The target was a cyclic nucleotide-binding domain-containing protein from Actinomycetes.

Target sequence: MDAEELASIPLLADLTTEQRAMVAEKLNEREVDVGTVLAREGDYAYSLFFVVDGLAAAAHETRLLTTLRPGDWFGEIGVLTHSTRSANVVALSRMRLLTLMAWDFSDLMHELPALGTRIRERALERLERD

Starting binder sequence: GRSFAATELDESEFGPPAVIGAQVDVDEDGETADVVAWIIDLDTGERLGALRFTIDAEDVTDDRIREIVIDNKDKARADEIVDITVN

Modelled complex:
Amino acid sequence: MDAEELASIPLLADLTTEQRAMVAEKLNEREVDVGTVLAREGDYAYSLFFVVDGLAAAAHETRLLTTLRPGDWFGEIGVLTHSTRSANVVALSRMRLLTLMAWDFSDLMHELPALGTRIRERALERLERD
Amino acid sequence: GRSFAATELDESEFGPPAVIGAQVDVDEDGETADVVAWIIDLDTGERLGALRFTIDAEDVTDDRIREIVIDNKDKARADEIVDITVN
């Protein structure tokens, strides 16, 4: 993954080139087909995801919570709380994703505390809406 | 069990380019399925509508869900799930 491509992700856009390179080393690229279940409610959360391309739906029971587009991220709440997925997430198209494992996220929060603060703030905003 | 499906709609079938996202819950006996279908704008990600219906579990296919949604698109509303009857 090219560190400059990460600048298109709003959460990461304010990082310096060196900081984005640190993040890029921990990210794994993944391509998935339409209909792939990216998160199942109740499963333990081992990773969070960034959407590079494509569209996904996040749902709880029968309720559509939101859709996820390029620049969005998800799966952070279960990782931040060391718990289970709070929603089902399904690919609505072929998607290109970046995955960040929970342990790599912990390492990055030590090295980039401002990023950790932003992620926590956004997670709180999502919980207030849900 | 619960499963998920998605299928695209072309512009001639719904207007804007869209995708159907569907949650399918097959009943305990495996005979019927409850389907919630969201119609989502491909470009913006906004919900254009949502329909709920029950069909025989053996009829759960991407094509059948697509057909039902197209046939009932005028009933769909963006701010609620509309229950429909499928014959």
């Amino acid at each position: 993954m090219d560190a400059e491509e990460l600048a298109s992700i709003p959460l990461l856009a304010d990082l310096t080139t060196e900081q984005r390179a640190m993040v890029a080393e921990k990210l794994n690229e993944r391509e998935v087909d339409v209909g792939t279940v990216l998160a199942r409610e109740g499963d333990y959360a081992y990773s969070l995801f960034f959407v590079v391309d494509g569209l996904a739906a996040a749902a709880h029971e029968t309720r559509l919570l939101t859709t996820l587009r390029p620049g969005d991220w998800f799966g952070e709440i279960g990782v931040l709380t060391h718990s289970t997925r709070s929603a089902n997430v399904v690919a609505l198209s072929r998607m290109r994703l970046l995955t960040l494992m929970a342990w790599d996220f912990s390492d990055l929060m030590h090295e980039l505390p401002a990023l950790g603060t932003r992620i926590r703030e956004r997670a709180l905003e999502r919980l207030e809406r849900d | 069990g619960r499963s998920f499906a998605a299928t695209e709609l072309d512009e001639s079938e719904f207007g804007p380019p869209a995708v159907i996202g569907a949650q399918v819950d097959v009943d305990e006996d495996g005979e019927t399925a409850d389907v919630v279908a969201w119609i989502i704008d491909l470009d913006t990600g906004e919900r254009l509508g949502a329909l709920r219906f029950t069909i025989d579990a053996e009829d759960v296919t991407d094509d059948r869900i697509r057909e039902i949604v197209i046939d009932n698109k005028d009933k769909a509303r963006a701010d609620e799930i509309v229950d429909i009857t499928v014959n």

Every structure and binding effect that follows came from computation, and none was measured in the laboratory.

## Variant 1: positions 23 and 42

We begin with two mutations in the binder, Q to R at position 23 and L to F at position 42. Predicted affinity fell. On the binder's second strand, R23 kept the glutamine's hydrogen bond to the backbone of target E61, and added packing and a salt bridge with that residue. In a loop, L42 had only grazed target L55, whereas F42 rested against L55 and S93. Binder W38 also reached target T62. These gains did not explain the decline, and the starting design remained the running best.

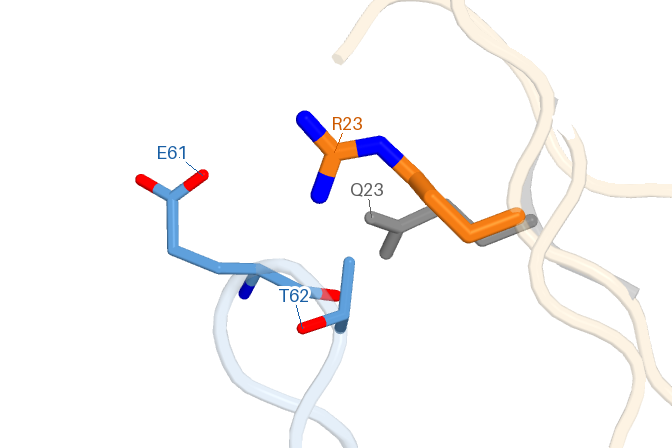
Q to R at position 23 beside target E61 and T62, with the old side chain gray, the new one orange and target residues blue. Dashes in these pictures mark polar contacts in a single prediction; some don't hold up in repeat predictions, and the text doesn't count them.

## Variant 2: positions 6 and 40

With A to L at position 6 and I to M at position 40, predicted binding was far weaker. A6, on the binder's first strand, had sat against target L92, while I40, on the third, had touched target L64, T67 and L92. The variant could not be placed reliably on the target. Longer side chains may have crowded this patch, though either mutation could have been responsible.

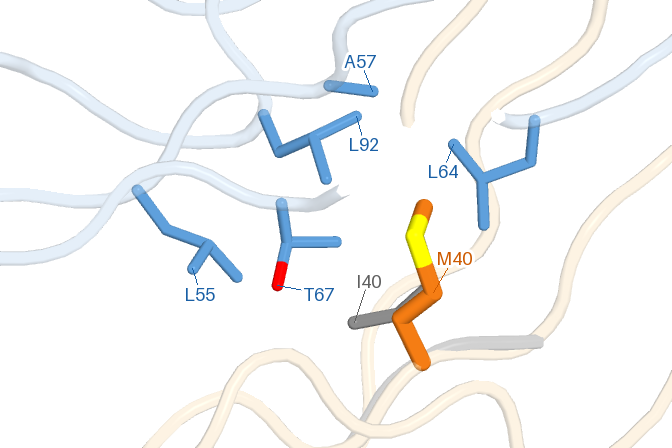
I to M at position 40, laid onto the earlier design's pose, with target L55, A57, L64, T67 and L92.

## Variant 3: positions 2 and 45

Next came R to Q at position 2 and G to A at position 45, and predicted affinity dropped steeply. Binder R2 had merely brushed target R40, E61 and N88, but the loop residue G45 had made a backbone hydrogen bond to target T67. No trustworthy complex emerged. Glycine allows backbone shapes that alanine resists, so the loop may have been strained, although that mutation was never tested alone.

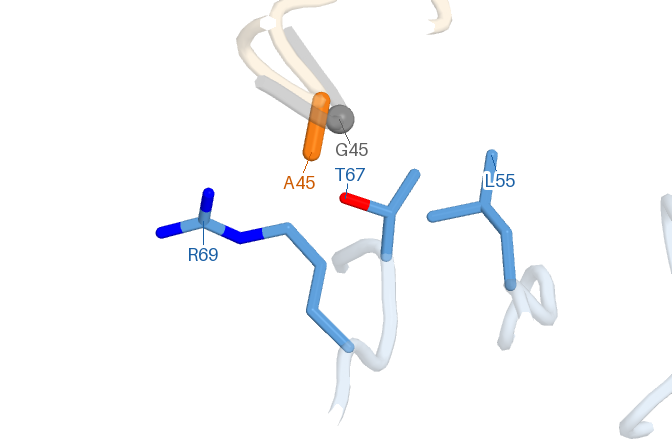
G to A at position 45, laid onto the earlier design's pose, near target L55, T67 and R69.

## Variant 4: positions 4 and 42

Predicted binding was weaker with F to I at position 4 and L to S at position 42. On the binder's first strand, I4 touched the same target residues as F4, namely V37, N88 and V90. S42, like the leucine, scarcely reached target L55, and binder Q23 gained packing on target E61. The contacts offered no clear cause, but perhaps isoleucine covered the patch less well than a flat ring.

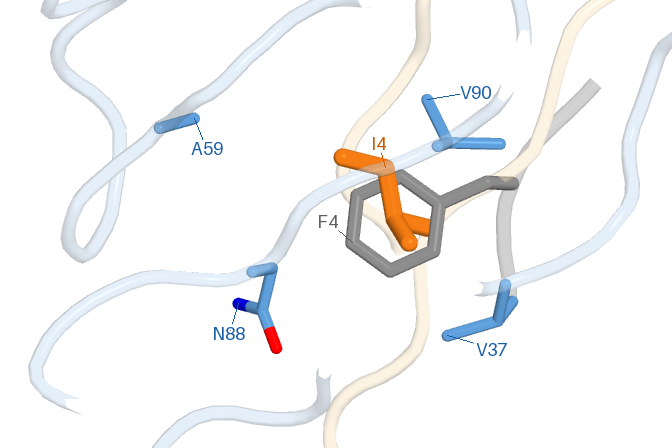
F to I at position 4, with target V37, A59, N88 and V90.

## Variant 5: positions 2 and 24

This variant combined R to I at position 2 with V to I at position 24. Predicted affinity rose. Where the arginine had made only glancing contacts, binder I2 formed a backbone hydrogen bond to target R40. Isoleucine favors strands, and it also removed a positive charge near that target arginine, so either effect might have helped. Position 24 had no lasting target contact before or after, but could have contributed through the binder's fold. Both mutations entered the running best.

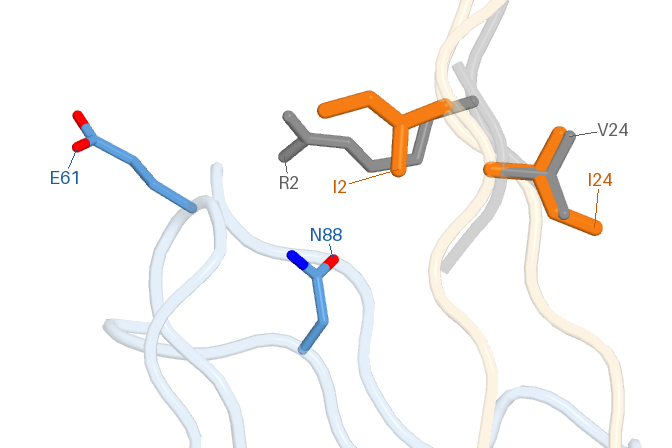
R to I at position 2 and V to I at position 24, with target E61 and N88.

## Variant 6: positions 4 and 40

F to Y at position 4, together with I to F at position 40, made predicted binding much weaker. In the running best, binder F4 lay against target N88 and V90, and binder I40 against target T67 and L92. The variant's placement was too uncertain to read new contacts from. An added hydroxyl at one site or a bulky ring at the other may have been hard to accommodate.

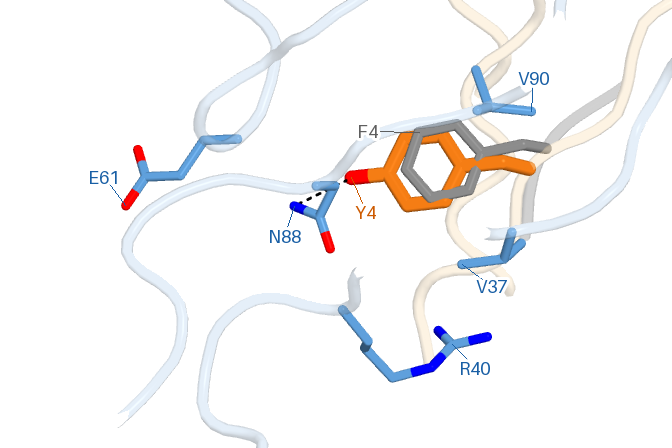
F to Y at position 4, with target V37, R40, E61, N88 and V90.

## Variant 7: position 38

Here there was a single mutation, W to L at position 38, and predicted affinity fell sharply. From the binder's third strand, W38 had packed against target A59 and L64. With leucine, no dependable binding arrangement was found. Leucine is hydrophobic too, so the tryptophan's broad ring, and perhaps its ability to donate a hydrogen bond, seemed to matter beyond simple greasiness.

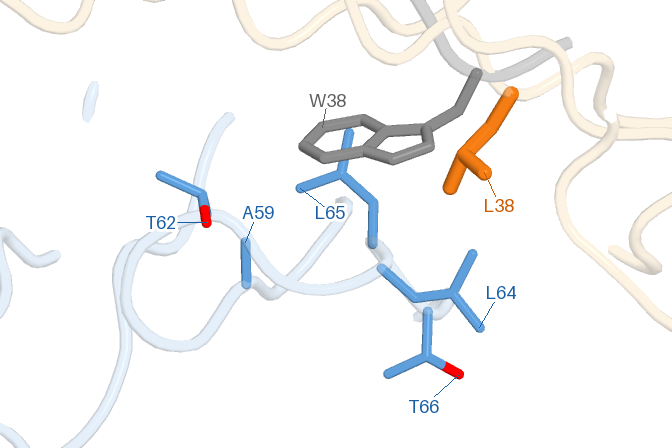
W to L at position 38, with target A59, T62, L64, L65 and T66.

## Variant 8: position 47

Changing R to L at position 47 gave stronger predicted binding. This binder loop residue packed against target L64 both before and after, but now a hydrophobic side chain met a hydrophobic partner, plausibly a better match than a charged one. Binder I40 also regained contact with target L64, and binder W38 formed a hydrogen bond to the backbone of target T62. L47 was carried forward in the running best.

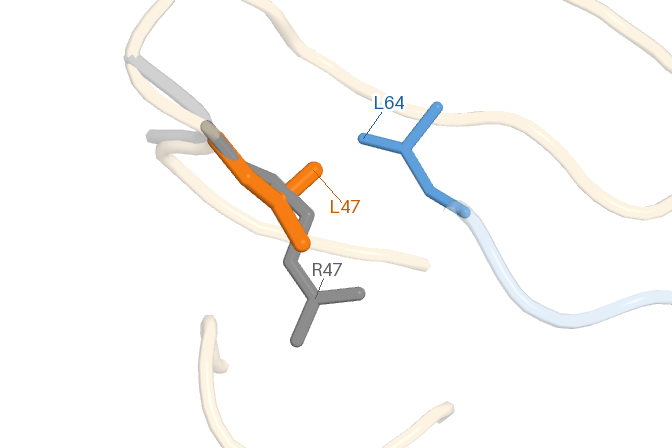
R to L at position 47, next to target L64.

## Variant 9: positions 4 and 23

For F to W at position 4 with Q to D at position 23, the fall in predicted affinity was large. Binder F4 had covered target V37, N88 and V90, and binder Q23 had hydrogen bonded to the backbone of target E61. The variant had no convincing position on the target. Tryptophan may have been too big, or the short, negative aspartate may have been repelled by E61.

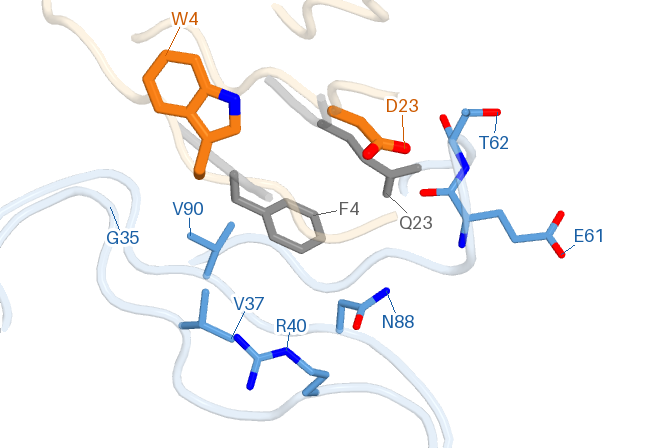
F to W at position 4 and Q to D at position 23, with target G35, V37, R40, E61, T62, N88 and V90.

## Variant 10: position 6

On its own, A to M at position 6 left predicted binding far weaker. The binder's alanine had touched only target L92, while methionine also reached V34 and V90. So touching more of the target was no guarantee of improvement. A preference for a small side chain here would fit both this result and the earlier variant containing L6.

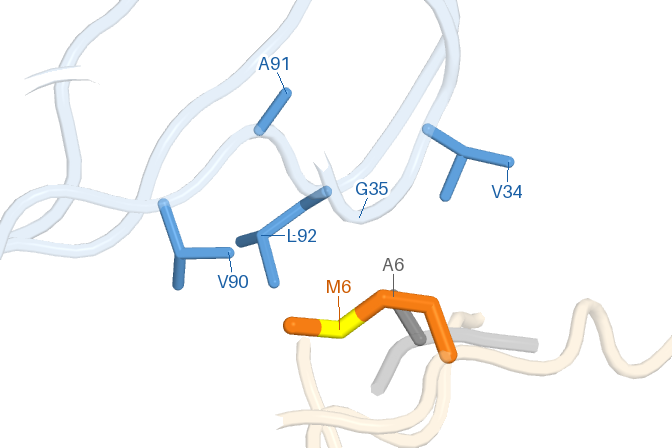
A to M at position 6, with target V34, G35, V90, A91 and L92.

## Variant 11: positions 12 and 18

Then came S to P at position 12 and A to P at position 18. Predicted affinity fell a long way. Neither binder position held a steady target contact, before or after. Elsewhere, binder L42 settled against target L55, and binder I40 lost target L64. Position 12 lay in a loop, but position 18 lay in the second strand, where proline's missing backbone NH might have disturbed the sheet supporting the interface.

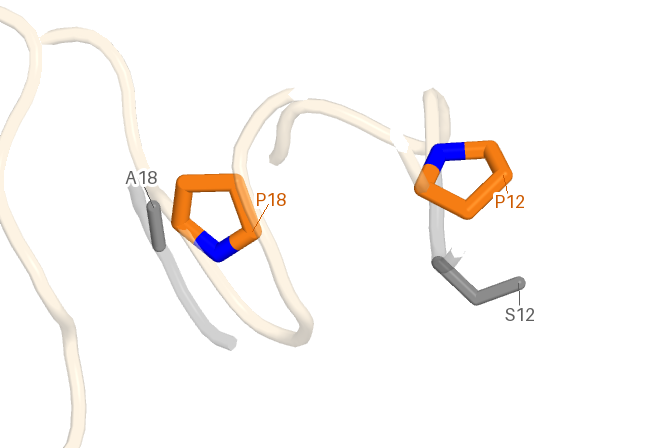
S to P at position 12 and A to P at position 18, with no target residue near enough to be drawn.

## Variant 12: positions 21 and 81

Predicted affinity was essentially unchanged by G to A at position 21 and I to V at position 81. On the binder's second strand, A21 packed against target L92, which glycine had hardly reached, while the shorter V81 lost the isoleucine's contact with target T62. Binder W38 gave up its hydrogen bond to T62 but packed against target T62 and R63. Gains and losses may have cancelled, and neither mutation was kept.

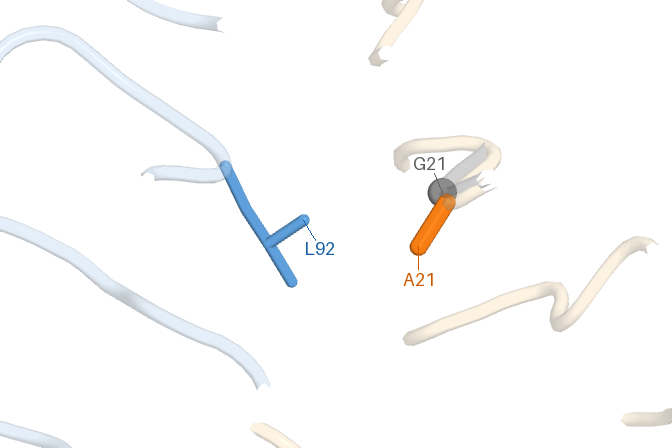
G to A at position 21, beside target L92.

## Variant 13: positions 26 and 38

When V to I at position 26 was paired with W to M at position 38, predicted binding became much weaker. Binder V26 had no regular target contact, whereas W38 had packed on target A59 and L64 and hydrogen bonded to the T62 backbone. The modelled complex was unreliable. Losing the tryptophan was the likelier cause, since replacing it alone with leucine had had a similar effect.

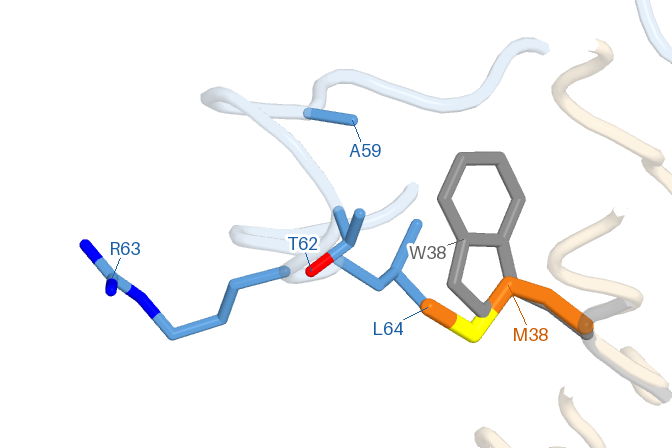
W to M at position 38, laid onto the earlier design's pose, with target A59, T62, R63 and L64.

## Variant 14: positions 7 and 23

The mutations here were T to V at position 7 and Q to R at position 23. Predicted binding was stronger, and this became the running best. Binder R23 preserved the hydrogen bond to the target E61 backbone and added packing on E61 and T62, while binder W38 also packed on T62. Position 7 stayed clear of the target, though valine may have steadied the first strand. R23 had also appeared in the first variant, where predicted affinity fell, so its companion mutation or the surrounding sequence apparently mattered.

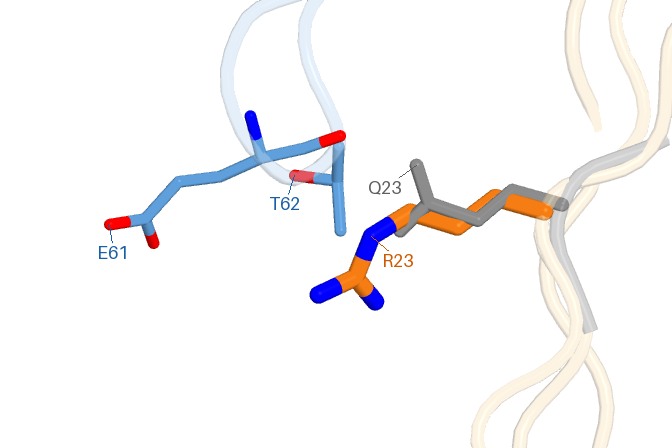
Q to R at position 23, with target E61 and T62.

## Variant 15: positions 4 and 47

A steep fall in predicted affinity followed F to L at position 4 and L to W at position 47. Binder L4 still touched target V37, N88 and V90, and binder W47 still touched target L64, so the contacts left the fall unexplained. Shape may have been the issue, with a ring lost at one site and bulk added at the other.

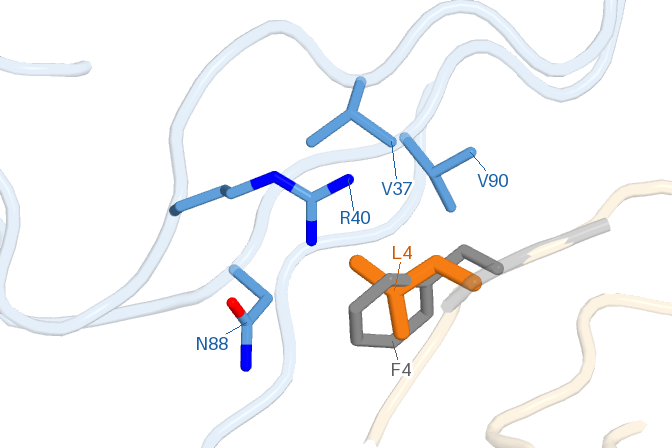
F to L at position 4, with target V37, R40, N88 and V90.

## Variant 16: positions 44 and 81

With T to W at position 44 and I to S at position 81, both in binder loops, predicted binding weakened. W44 retained the backbone hydrogen bond to target R69. S81 lost contact with target T62, and binder W38 lost its hydrogen bond there. Similar losses had been tolerated in the variant with V81, so serine's polarity or tryptophan's bulk may have added a cost.

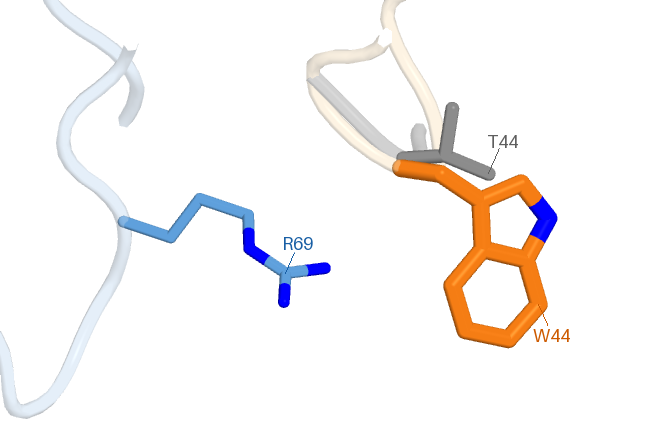
T to W at position 44, near target R69.

## Variant 17: position 44

T to D at position 44 left predicted affinity about level. Binder D44 made the same backbone hydrogen bond to target R69 as threonine had, and no salt bridge appeared despite the opposite charges. The bond had survived with threonine, tryptophan and aspartate, as one might expect of a backbone interaction. The running best kept T44.

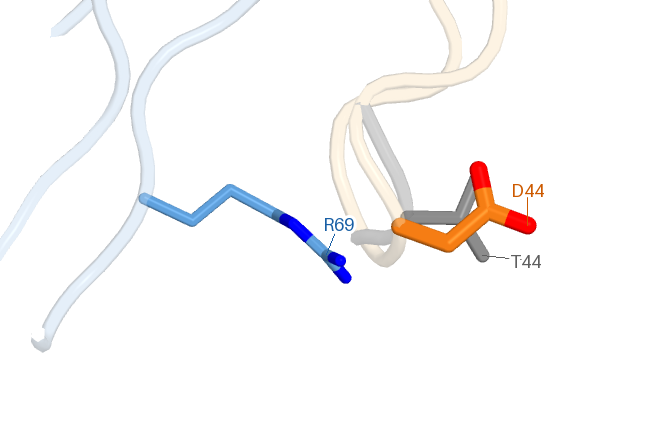
T to D at position 44, near target R69.

## What the predictions favored

The best design overall was variant 14, carrying I2, V7, R23, I24 and L47. Its predicted binding was far stronger than the starting design's, and its interface was modelled with confidence.

Final binder sequence: GISFAAVELDESEFGPPAVIGARIDVDEDGETADVVAWIIDLDTGELLGALRFTIDAEDVTDDRIREIVIDNKDKARADEIVDITVN

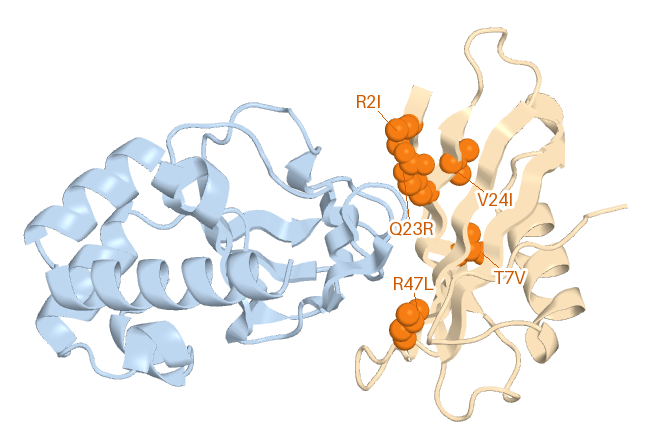
The whole final complex, with the target pale blue, the binder pale orange and side chains that differ from the start as orange spheres.

So what did this target want? The predictions favored a binder whose strands presented hydrophobic side chains of well-matched size. The clearest cases, each supported by a single mutation, were tryptophan at position 38 against target A59, T62 and L64, a small alanine at position 6 against target L92, and leucine over arginine at position 47 against target L64. With less certainty, since their replacements came in pairs, they favored F4 on target V37, N88 and V90, and I40 on target L64, T67 and L92. Binder V19 on target L92, and binder V36 and I81 on target T62, completed the packing.

Hydrogen bonds involving backbone atoms tied the rest together: binder I2 to target R40, R23 to E61, T44 to R69, and G45 to T67. The favored design had a long hydrogen bond donor at position 23 and glycine at 45, while position 44 accepted threonine or aspartate.

Above all, the predictions argued against shrinking W38 or enlarging A6. More tentatively, they discouraged replacing F4, I40 or G45, putting a negative charge beside target E61, and introducing proline into a binder strand.